Side-chain swaps in a minibinder against a phosphotransferase

Phosphotransferase target sequence: MSVDVSVYAHAALSCYQAHYAQKAQLVQEIAGFYGHAVILTGAAGDVVIKFGWQPGRSAHEIAGLTRLQAHTKLAMPQVLLQQQIVVAGKALELLMLKRLPGIAPWDVAKPWRHPLQTAQQVVDVLLGWHAVTDPRGFELPDGRFATDFLTAFEAWTLPLHQYVQSEASPFTLPQKRAFALLWQERTRLLAPLAGMSSSLVHDDPHAGNFLFDAHSGELLAALDPCDVAFRHREQDIFHLADVAPELNLLETYLQHYAAPEGFAARRWFFSLWDDAKHSRNLAWYDEAWFNAKFANLVSADKCFAEFGGIIACSQGDDCA

Starting minibinder sequence: MNLSEPFSFGFMNLRQAVSYLKKRIEDIRKKGDDERSREQVRRARKMLKRVKDRMKENGVKVD

In silico complex, binder last:
């Protein structure tokens, strides 16, 4: 009987054997865009072995785990091993993490047993991280700081703006025009945030990066902090509506954060730039994906109202 | 599993991406067969092939 497992599953099983002098059994493989994850069980303990395509991502995750764990009692993965490895002639980064208990939010029994309690548990973790600030202000891509948020935002986002506008990008002409207005309006949209302190952000805190008890829904762990930095907390919290919307995570957070005027638009502003980042990094693109977020932005800010018609014209039909 | 509005491409696994793109192609074809719809299908199929090729490179079964 043949077992159809990846070369990464074989490498992970060998890595476990070498590290523990014990055999492991394969539980699951998860083929992702940024890497490949292998879940193993064994007498020496259960692990997640991550193979990363992008040089430096394992170091960023290790640093992120260290920084965030310092400011929470919530369990986060323990790093057991980091190394360079060759798999099928390809040099990759390997990260071995202790497997934590819990399941993804889409696997929790519905309805949630204690949805308000679960939502507050997630929000409390984020509030704890976001209370950590740096007197130097906001991190820049080169590791320096800017005291002004707009300056830091521009340093991170100008390359994304340039990517979207390039002929090499997959965006339609109407989408490029919508992103151009989004960039132009950054000063106005971000002005209400002026003078606010930086926060330690997870940078991807949707509910899918948390683990929950299968029956009670109790929050058990946080995962995958690959891009932790001192940024604005609103660059974290837009993610809170993306997974498990029935928990009302964003609404729960906003009970504790008096968002400056314009939050309804800024959440989509930040979300669209985050999607542009992933499009640049992964060459991922779906026209309807971006159009759905632009529709939400149009609903939230009258400055963008004209792009509803322009997005529709991207279909090649009659344009008014 | 909610695939309607994933906001991080790194967390949608490749099998989920295949399912999403197949659904996208079907939805576009239901709208019509004009030049724009055909271009959208071509782009979605190109992305679908890229995802399947990635699965094949990683030795993951492509259904």
């Amino acid at each position: 009987m043949s077992v159809d497992v990846s070369v990464y599953a074989h490498a992970a099983l060998s890595c476990y054997q070498a590290h523990y002098a014990q055999k492991a059994q394969l539980v699951q493989e998860i083929a992702g865009f940024y890497g490949h994850a292998v879940i193993l069980t064994g007498a020496a303990g259960d692990v997640v072995i991550k193979f990363g395509w992008q040089p430096g991502r394992s170091a960023h995750e290790i640093a992120g785990l260290t920084r965030l764990q310092a400011h929470t009692k919530l369990a986060m993965p323990q790093v057991l091993l980091q190394q360079q490895i060759v798999v099928a002639g390809k040099a990759l980064e390997l990260l071995m993490l202790k497997r934590l208990p819990g399941i993804a939010p889409w696997d929790v029994a519905k309805p949630w047993r204690h949805p308000l309690q679960t939502a507050q548990q997630v929000v409390d973790v984020l509030l704890g991280w976001h209370a950590v600030t740096d007197p130097r202000g906001f991190e820049l891509p080169d590791g320096r700081f800017a005291t002004d948020f707009l300056t830091a935002f521009e340093a991170w986002t100008l390359p994304l703006h340039q990517y979207v506008q390039s002929e090499a990008s997959p965006f339609t002409l109407p989408q490029k025009r919508a992103f151009a207005l989004l960039w132009q309006e950054r000063t106005r949209l971000l002005a209400p945030l002026a003078g606010m302190s930086s926060s330690l952000v997870h940078d991807d805190p949707h509910a899918g990066n948390f683990l929950f008890d299968a029956h009670s829904g109790e929050l058990l762990a946080a995962l995958d902090p690959c891009d932790v930095a001192f940024r604005h907390r609103e660059q974290d919290i837009f993610h809170l509506a993306d997974v498990a919307p029935e928990l009302n995570l964003l609404e729960t957070y906003l009970q504790h954060y008096a968002a400056p005027e314009g939050f309804a638009a800024r959440r989509w502003f930040f979300s669209l730039w985050d999607d542009a980042k992933h499009s640049r990094n992964l060459a991922w693109y779906d026209e309807a994906w971006f159009n759905a977020k632009f529709a939400n932005l149009v609903s939230a800010d009258k400055c963008f109202a004209e792009f509803g018609g322009i997005i529709a014209c991207s279909q090649g039909d009659d344009c008014a | 599993m909610n695939l309607s509005e994933p906001f991080s491409f790194g967390f949608m696994n490749l099998r989920q991406a295949v399912s999403y793109l197949k659904k996208r192609i079907e939805d576009i074809r239901k709208k019509g067969d004009d030049e724009r719809s055909r271009e959208q299908v071509r782009r979605a199929r190109k992305m679908l092939k890229r995802v399947k090729d990635r699965m094949k490179e990683n030795g993951v079964k492509v259904d």

All structures and binding outcomes here were computed, and no affinity measurement backs them.

1. The first candidate carried L14P/D34Q. Binder Leu14, in helix 1, lay against target Ala31, Gly32 and Phe33 and shared a backbone hydrogen bond with Ala31; loop residue Asp34 had no lasting contact. Predicted affinity fell, so the starting design remained the parent. The candidate could not be placed reliably. Proline lacks a backbone NH and leucine's reach, which may have undone this anchor.

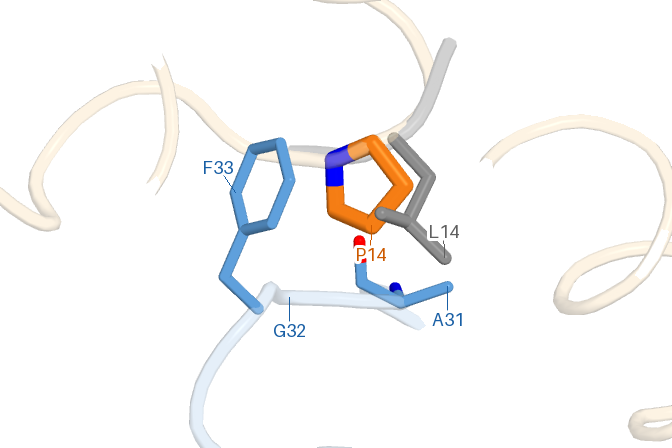
L14P on the parent's pose beside target Ala31, Gly32 and Phe33, with the old side chain gray, the new one orange and target residues blue. Dashes in these pictures mark polar contacts in a single prediction; a bond that most other predictions lack is treated as absent in the text.

2. G10Q/L14E changed the same leucine, along with loop residue Gly10, which had no steady partner. This candidate was predicted to bind worse and was dropped. Its position was uncertain, but a charged glutamate would plausibly suit target Phe33 less than leucine did.

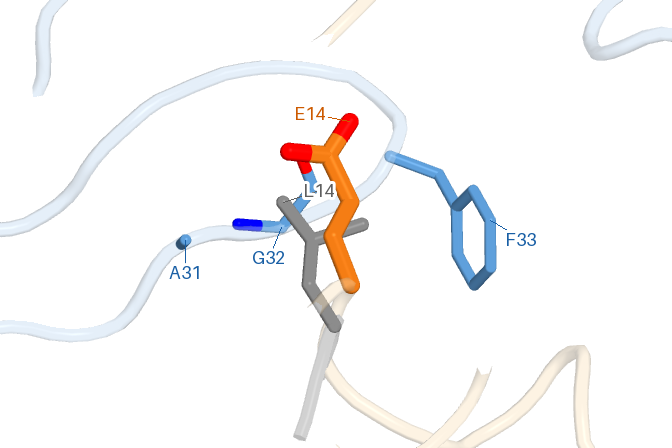
L14E beside target Ala31, Gly32 and Phe33.

3. F7E/Q40Y replaced loop residue Phe7, which grazed target Asp242, Trp289 and Lys293, and Gln40 in helix 2, which hydrogen-bonded to target Glu287. The result was inferior by the score, and the parent stayed. No dependable binding arrangement emerged. A new negative charge near target Asp242 or a bulky ring near Glu287 could have been responsible.

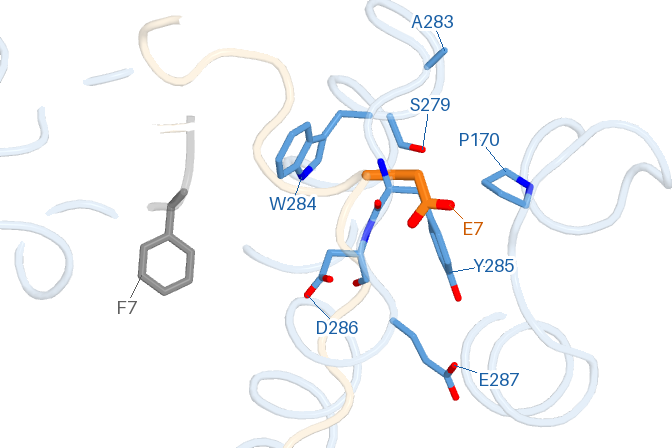
F7E on the parent's pose, with target residues including Trp284, Tyr285 and Asp286.

4. Next came P6L/S8T/A17S/Y20N. In the binder's N-terminal loop, Pro6 had no regular contact and Ser8 brushed target Asp204 and His206. In helix 1, Ala17 met target Phe33, while Tyr20 rested on Trp284, Asp286 and Trp289 and hydrogen-bonded to Asp286. The candidate was expected to be a weaker binder and was discarded. Its placement was unresolved, though both helix swaps probably removed nonpolar surface facing target rings.

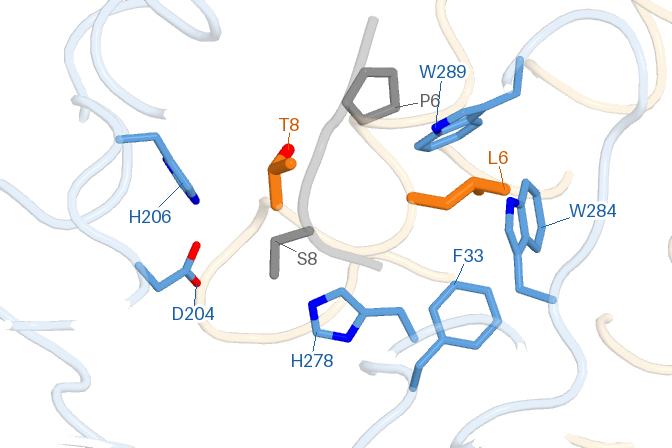
S8T and P6L on the parent's pose, with target residues including Asp204, His206 and Trp289.

5. F7Y/F9M altered the lightly engaged Phe7 and its loop neighbor Phe9, which sat against target His278, Leu282, Trp284 and Trp289. Predicted affinity was essentially unchanged, and the parent was kept. The binder shifted, leaving neither new residue with a steady partner. The contacts did not explain why this cost so little.

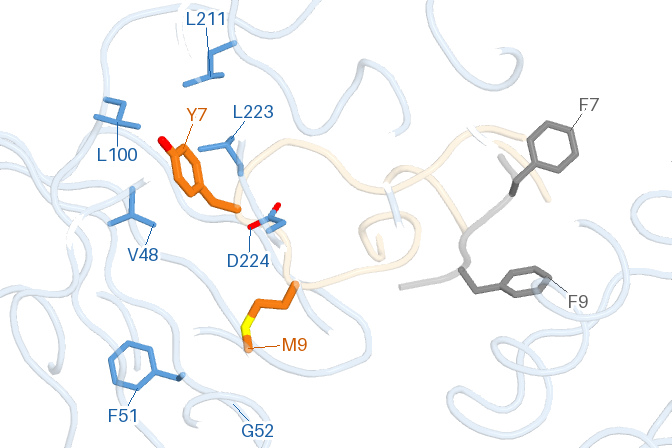
F9M and F7Y, with the old binder laid onto the new pose, and target residues including Val48, Phe51 and Leu223.

6. R36Y/R43T removed two arginines from helix 2. Arg36 skimmed target Cys313 and Ser314, and Arg43 hydrogen-bonded to the backbone of target Pro170. The candidate was predicted to bind worse and was set aside. It had no trustworthy placement. Threonine was probably too short to reach that backbone, and losing positive charge may also have mattered.

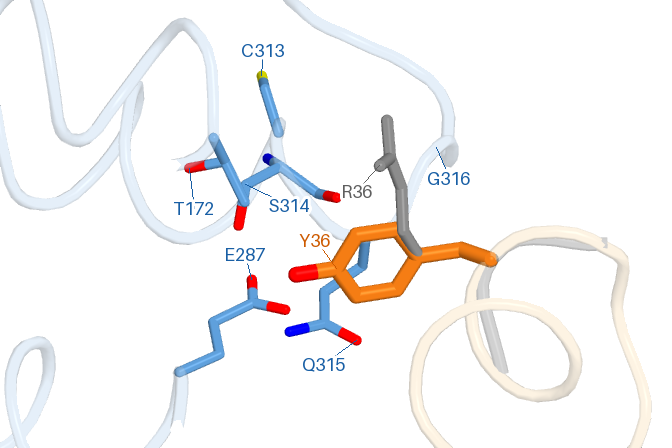
R36Y on the parent's pose, with target residues including Glu287, Cys313 and Ser314.

7. Q40S/R54F also lay in helix 2, where Gln40 bonded to target Glu287 and Arg54 made only glancing contact with target Phe33 and Trp53. Predicted affinity rose sharply, and this candidate became the parent. In a shifted pose, Phe54 settled against both rings, Ser40 only brushed Glu287, and binder Asn58 gained a hydrogen bond to target Lys90. Filling an aromatic patch with phenylalanine was the likeliest benefit, although the swaps were not tested apart.

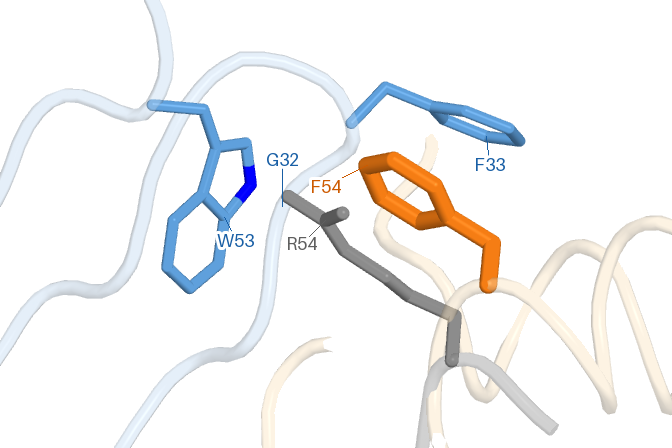
R54F beside target Gly32, Phe33 and Trp53.

8. F9M/G10L/N58Y/V60I changed both ends of the binder. Phe9 now touched target Phe33, His278, Leu282 and Trp284, while Gly10 grazed Asp204 and His206. Asn58, in helix 2, met target Trp53 and hydrogen-bonded to Lys90 and, through backbone, to Tyr8; loop residue Val60 touched Ala31. The candidate was superior by the score and took over as parent. The pose moved again. Met9 kept target Phe33 and Trp284, and Leu10 reached both, plus His278. Tyr58 retained the backbone bond and lay against target Trp53 and Lys90, while Ile60 added Trp53. Fuller coverage of the target's rings probably helped, but no single swap could be credited.

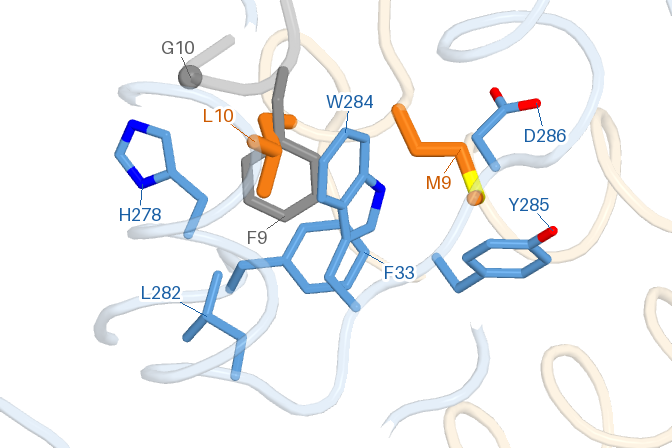
F9M and G10L, with the old binder laid onto the new pose, near target Phe33, His278, Leu282 and Trp284.

9. S40I/R43F returned to helix 2. In this parent, Ser40 hydrogen-bonded to target Glu287, and Arg43 formed a salt bridge with it while resting on Thr172 and Tyr285. The candidate was expected to be a much weaker binder and was rejected. Ile40 merely brushed target Ser314, and Phe43 lay against Glu287. Replacing the carboxylate's polar partners with nonpolar groups was the likely cost, which a new salt bridge from binder Arg36 did not offset.

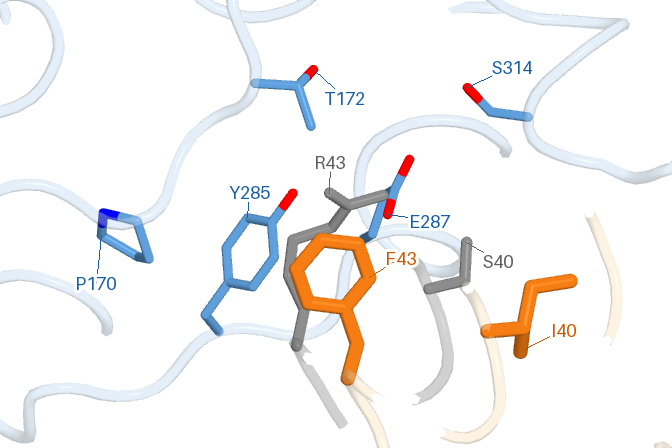
R43F and S40I, with target residues including Thr172, Tyr285 and Glu287.

10. E5D/L10A shortened two loop side chains. Glu5 had no steady partner, whereas Leu10 sat against target Phe33, His278 and Trp284. Predicted affinity dropped, and the parent stood. The pose shifted, Asp5 stayed unengaged, and Ala10 only skimmed target Asp204 and His278. Alanine was probably too small to fill the space among the rings.

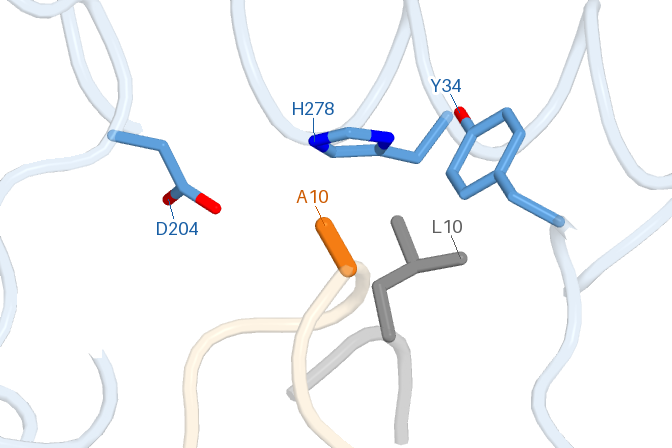
L10A, with the old binder laid onto the new pose, near target Tyr34, Asp204 and His278.

11. The next candidate combined F7V/M12V/A17M/E57Q. In the loop, Phe7 grazed target Asp242, Val243 and Trp289, and Met12 grazed Phe33. Ala17 also touched target Phe33, and Glu57 in helix 2 formed a salt bridge with Lys90. It was predicted to bind far worse and went no further. Val7 met target Trp289, Val12 brushed Ile30 through Gly32, and Met17 reached Phe33 and Trp284. Gln57 traded the salt bridge for a backbone hydrogen bond. As the pose shifted, binder Met9 lost both its aromatic partners and Leu10 lost target Phe33. Crowding by Met17 and the missing charge pair were both plausible causes.

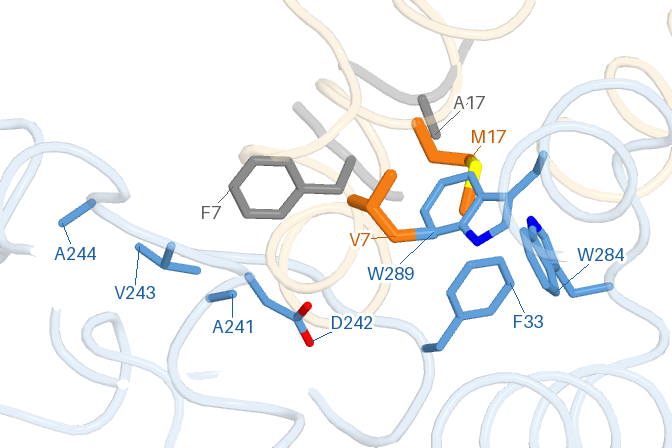
F7V and A17M, with target residues including Phe33, Trp284 and Trp289.

12. M47Y/Y58M exchanged residue types within helix 2. Met47 lay against target Trp284 and Tyr285, while Tyr58 contacted Trp53 and Lys90 and made its backbone bond to Tyr8. This candidate was far inferior by the score, so the parent held. Met58 kept the same partners, but Tyr47 lost target Trp284. Elsewhere, binder Leu10, Tyr20 and Arg43 slipped off target Phe33, Asp286 and Tyr285, respectively. A rigid ring at 47 may have fitted less well than flexible methionine, though a cost at 58 could not be excluded.

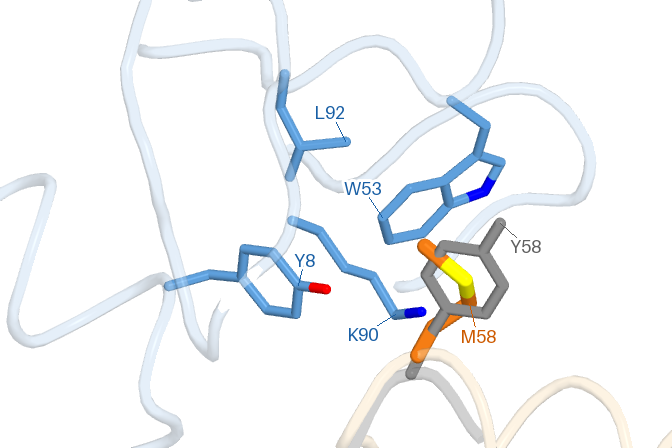
Y58M beside target Tyr8, Trp53, Lys90 and Leu92.

13. N13S/R15P flanked binder Leu14 at the start of helix 1. Asn13 lightly touched target Ile30 and Ala31, and Arg15 had no lasting contact. Predicted affinity rose, making this candidate the parent. Ser13 kept the same faint contacts and Pro15 just reached target Ala31, so contacts explained little. Serine often caps helices and proline suits their first turn, so the pair may have steadied Leu14.

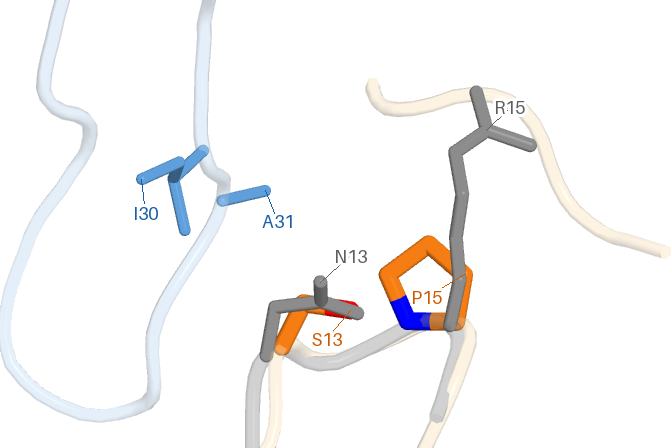
N13S and R15P beside target Ile30 and Ala31.

14. L3I/L10I/A17E/E57D touched several patches. Loop residue Leu3 rested on target Trp106, Leu10 on Phe33, His278 and Trp284, and Ala17 on Phe33, while Glu57 paired with Lys90. The candidate was expected to be a weaker binder and was not kept. Ile3 moved to target Asp242 and Val243, and Asp57 preserved the salt bridge but lost the accompanying packing. Glu17 sat against target Phe33, which binder Ile10 and Val51 no longer reached. Thinner nonpolar cover and a charge beside that ring probably contributed.

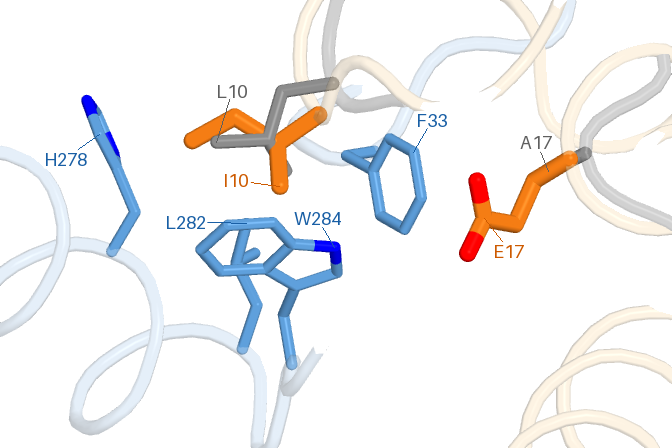
L10I and A17E beside target Phe33, His278, Leu282 and Trp284.

Candidate 13 was the best overall, carrying F9M/G10L/N13S/R15P/Q40S/R54F/N58Y/V60I. It was predicted to bind far better than the starting design, with a confidently modelled interface.

Final minibinder sequence: MNLSEPFSMLFMSLPQAVSYLKKRIEDIRKKGDDERSRESVRRARKMLKRVKDFMKEYGIKVD

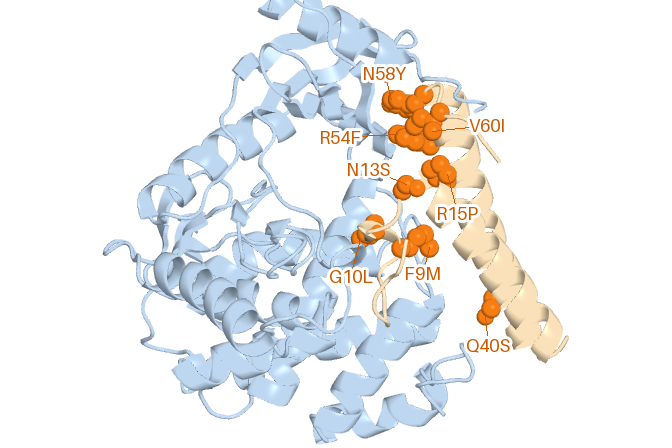
The final complex, with the target pale blue, the binder pale orange and side chains differing from the start shown as orange spheres.

The predictions favored nonpolar cover for the target's aromatic rings. Around target Phe33 and Trp284, that meant binder Met9, Leu10, Leu14, Met47 and Val51, with a small alanine at 17. Around target Trp53, it meant Phe54, Tyr58 and Ile60. Binder Leu14 also supplied a backbone bond to target Ala31, flanked by Ser13 and Pro15.

At charged sites, the predictions favored complementary partners: binder Ser40 and Arg43 for target Glu287, binder Tyr20 for target Asp286, and binder Glu57 for target Lys90.

They disfavored proline at binder position 14, acids at 14 or 17, a smaller or beta-branched replacement for Leu10, tyrosine at 47, and nonpolar groups facing target Glu287. Because every candidate combined swaps, these single-position preferences remain inferences.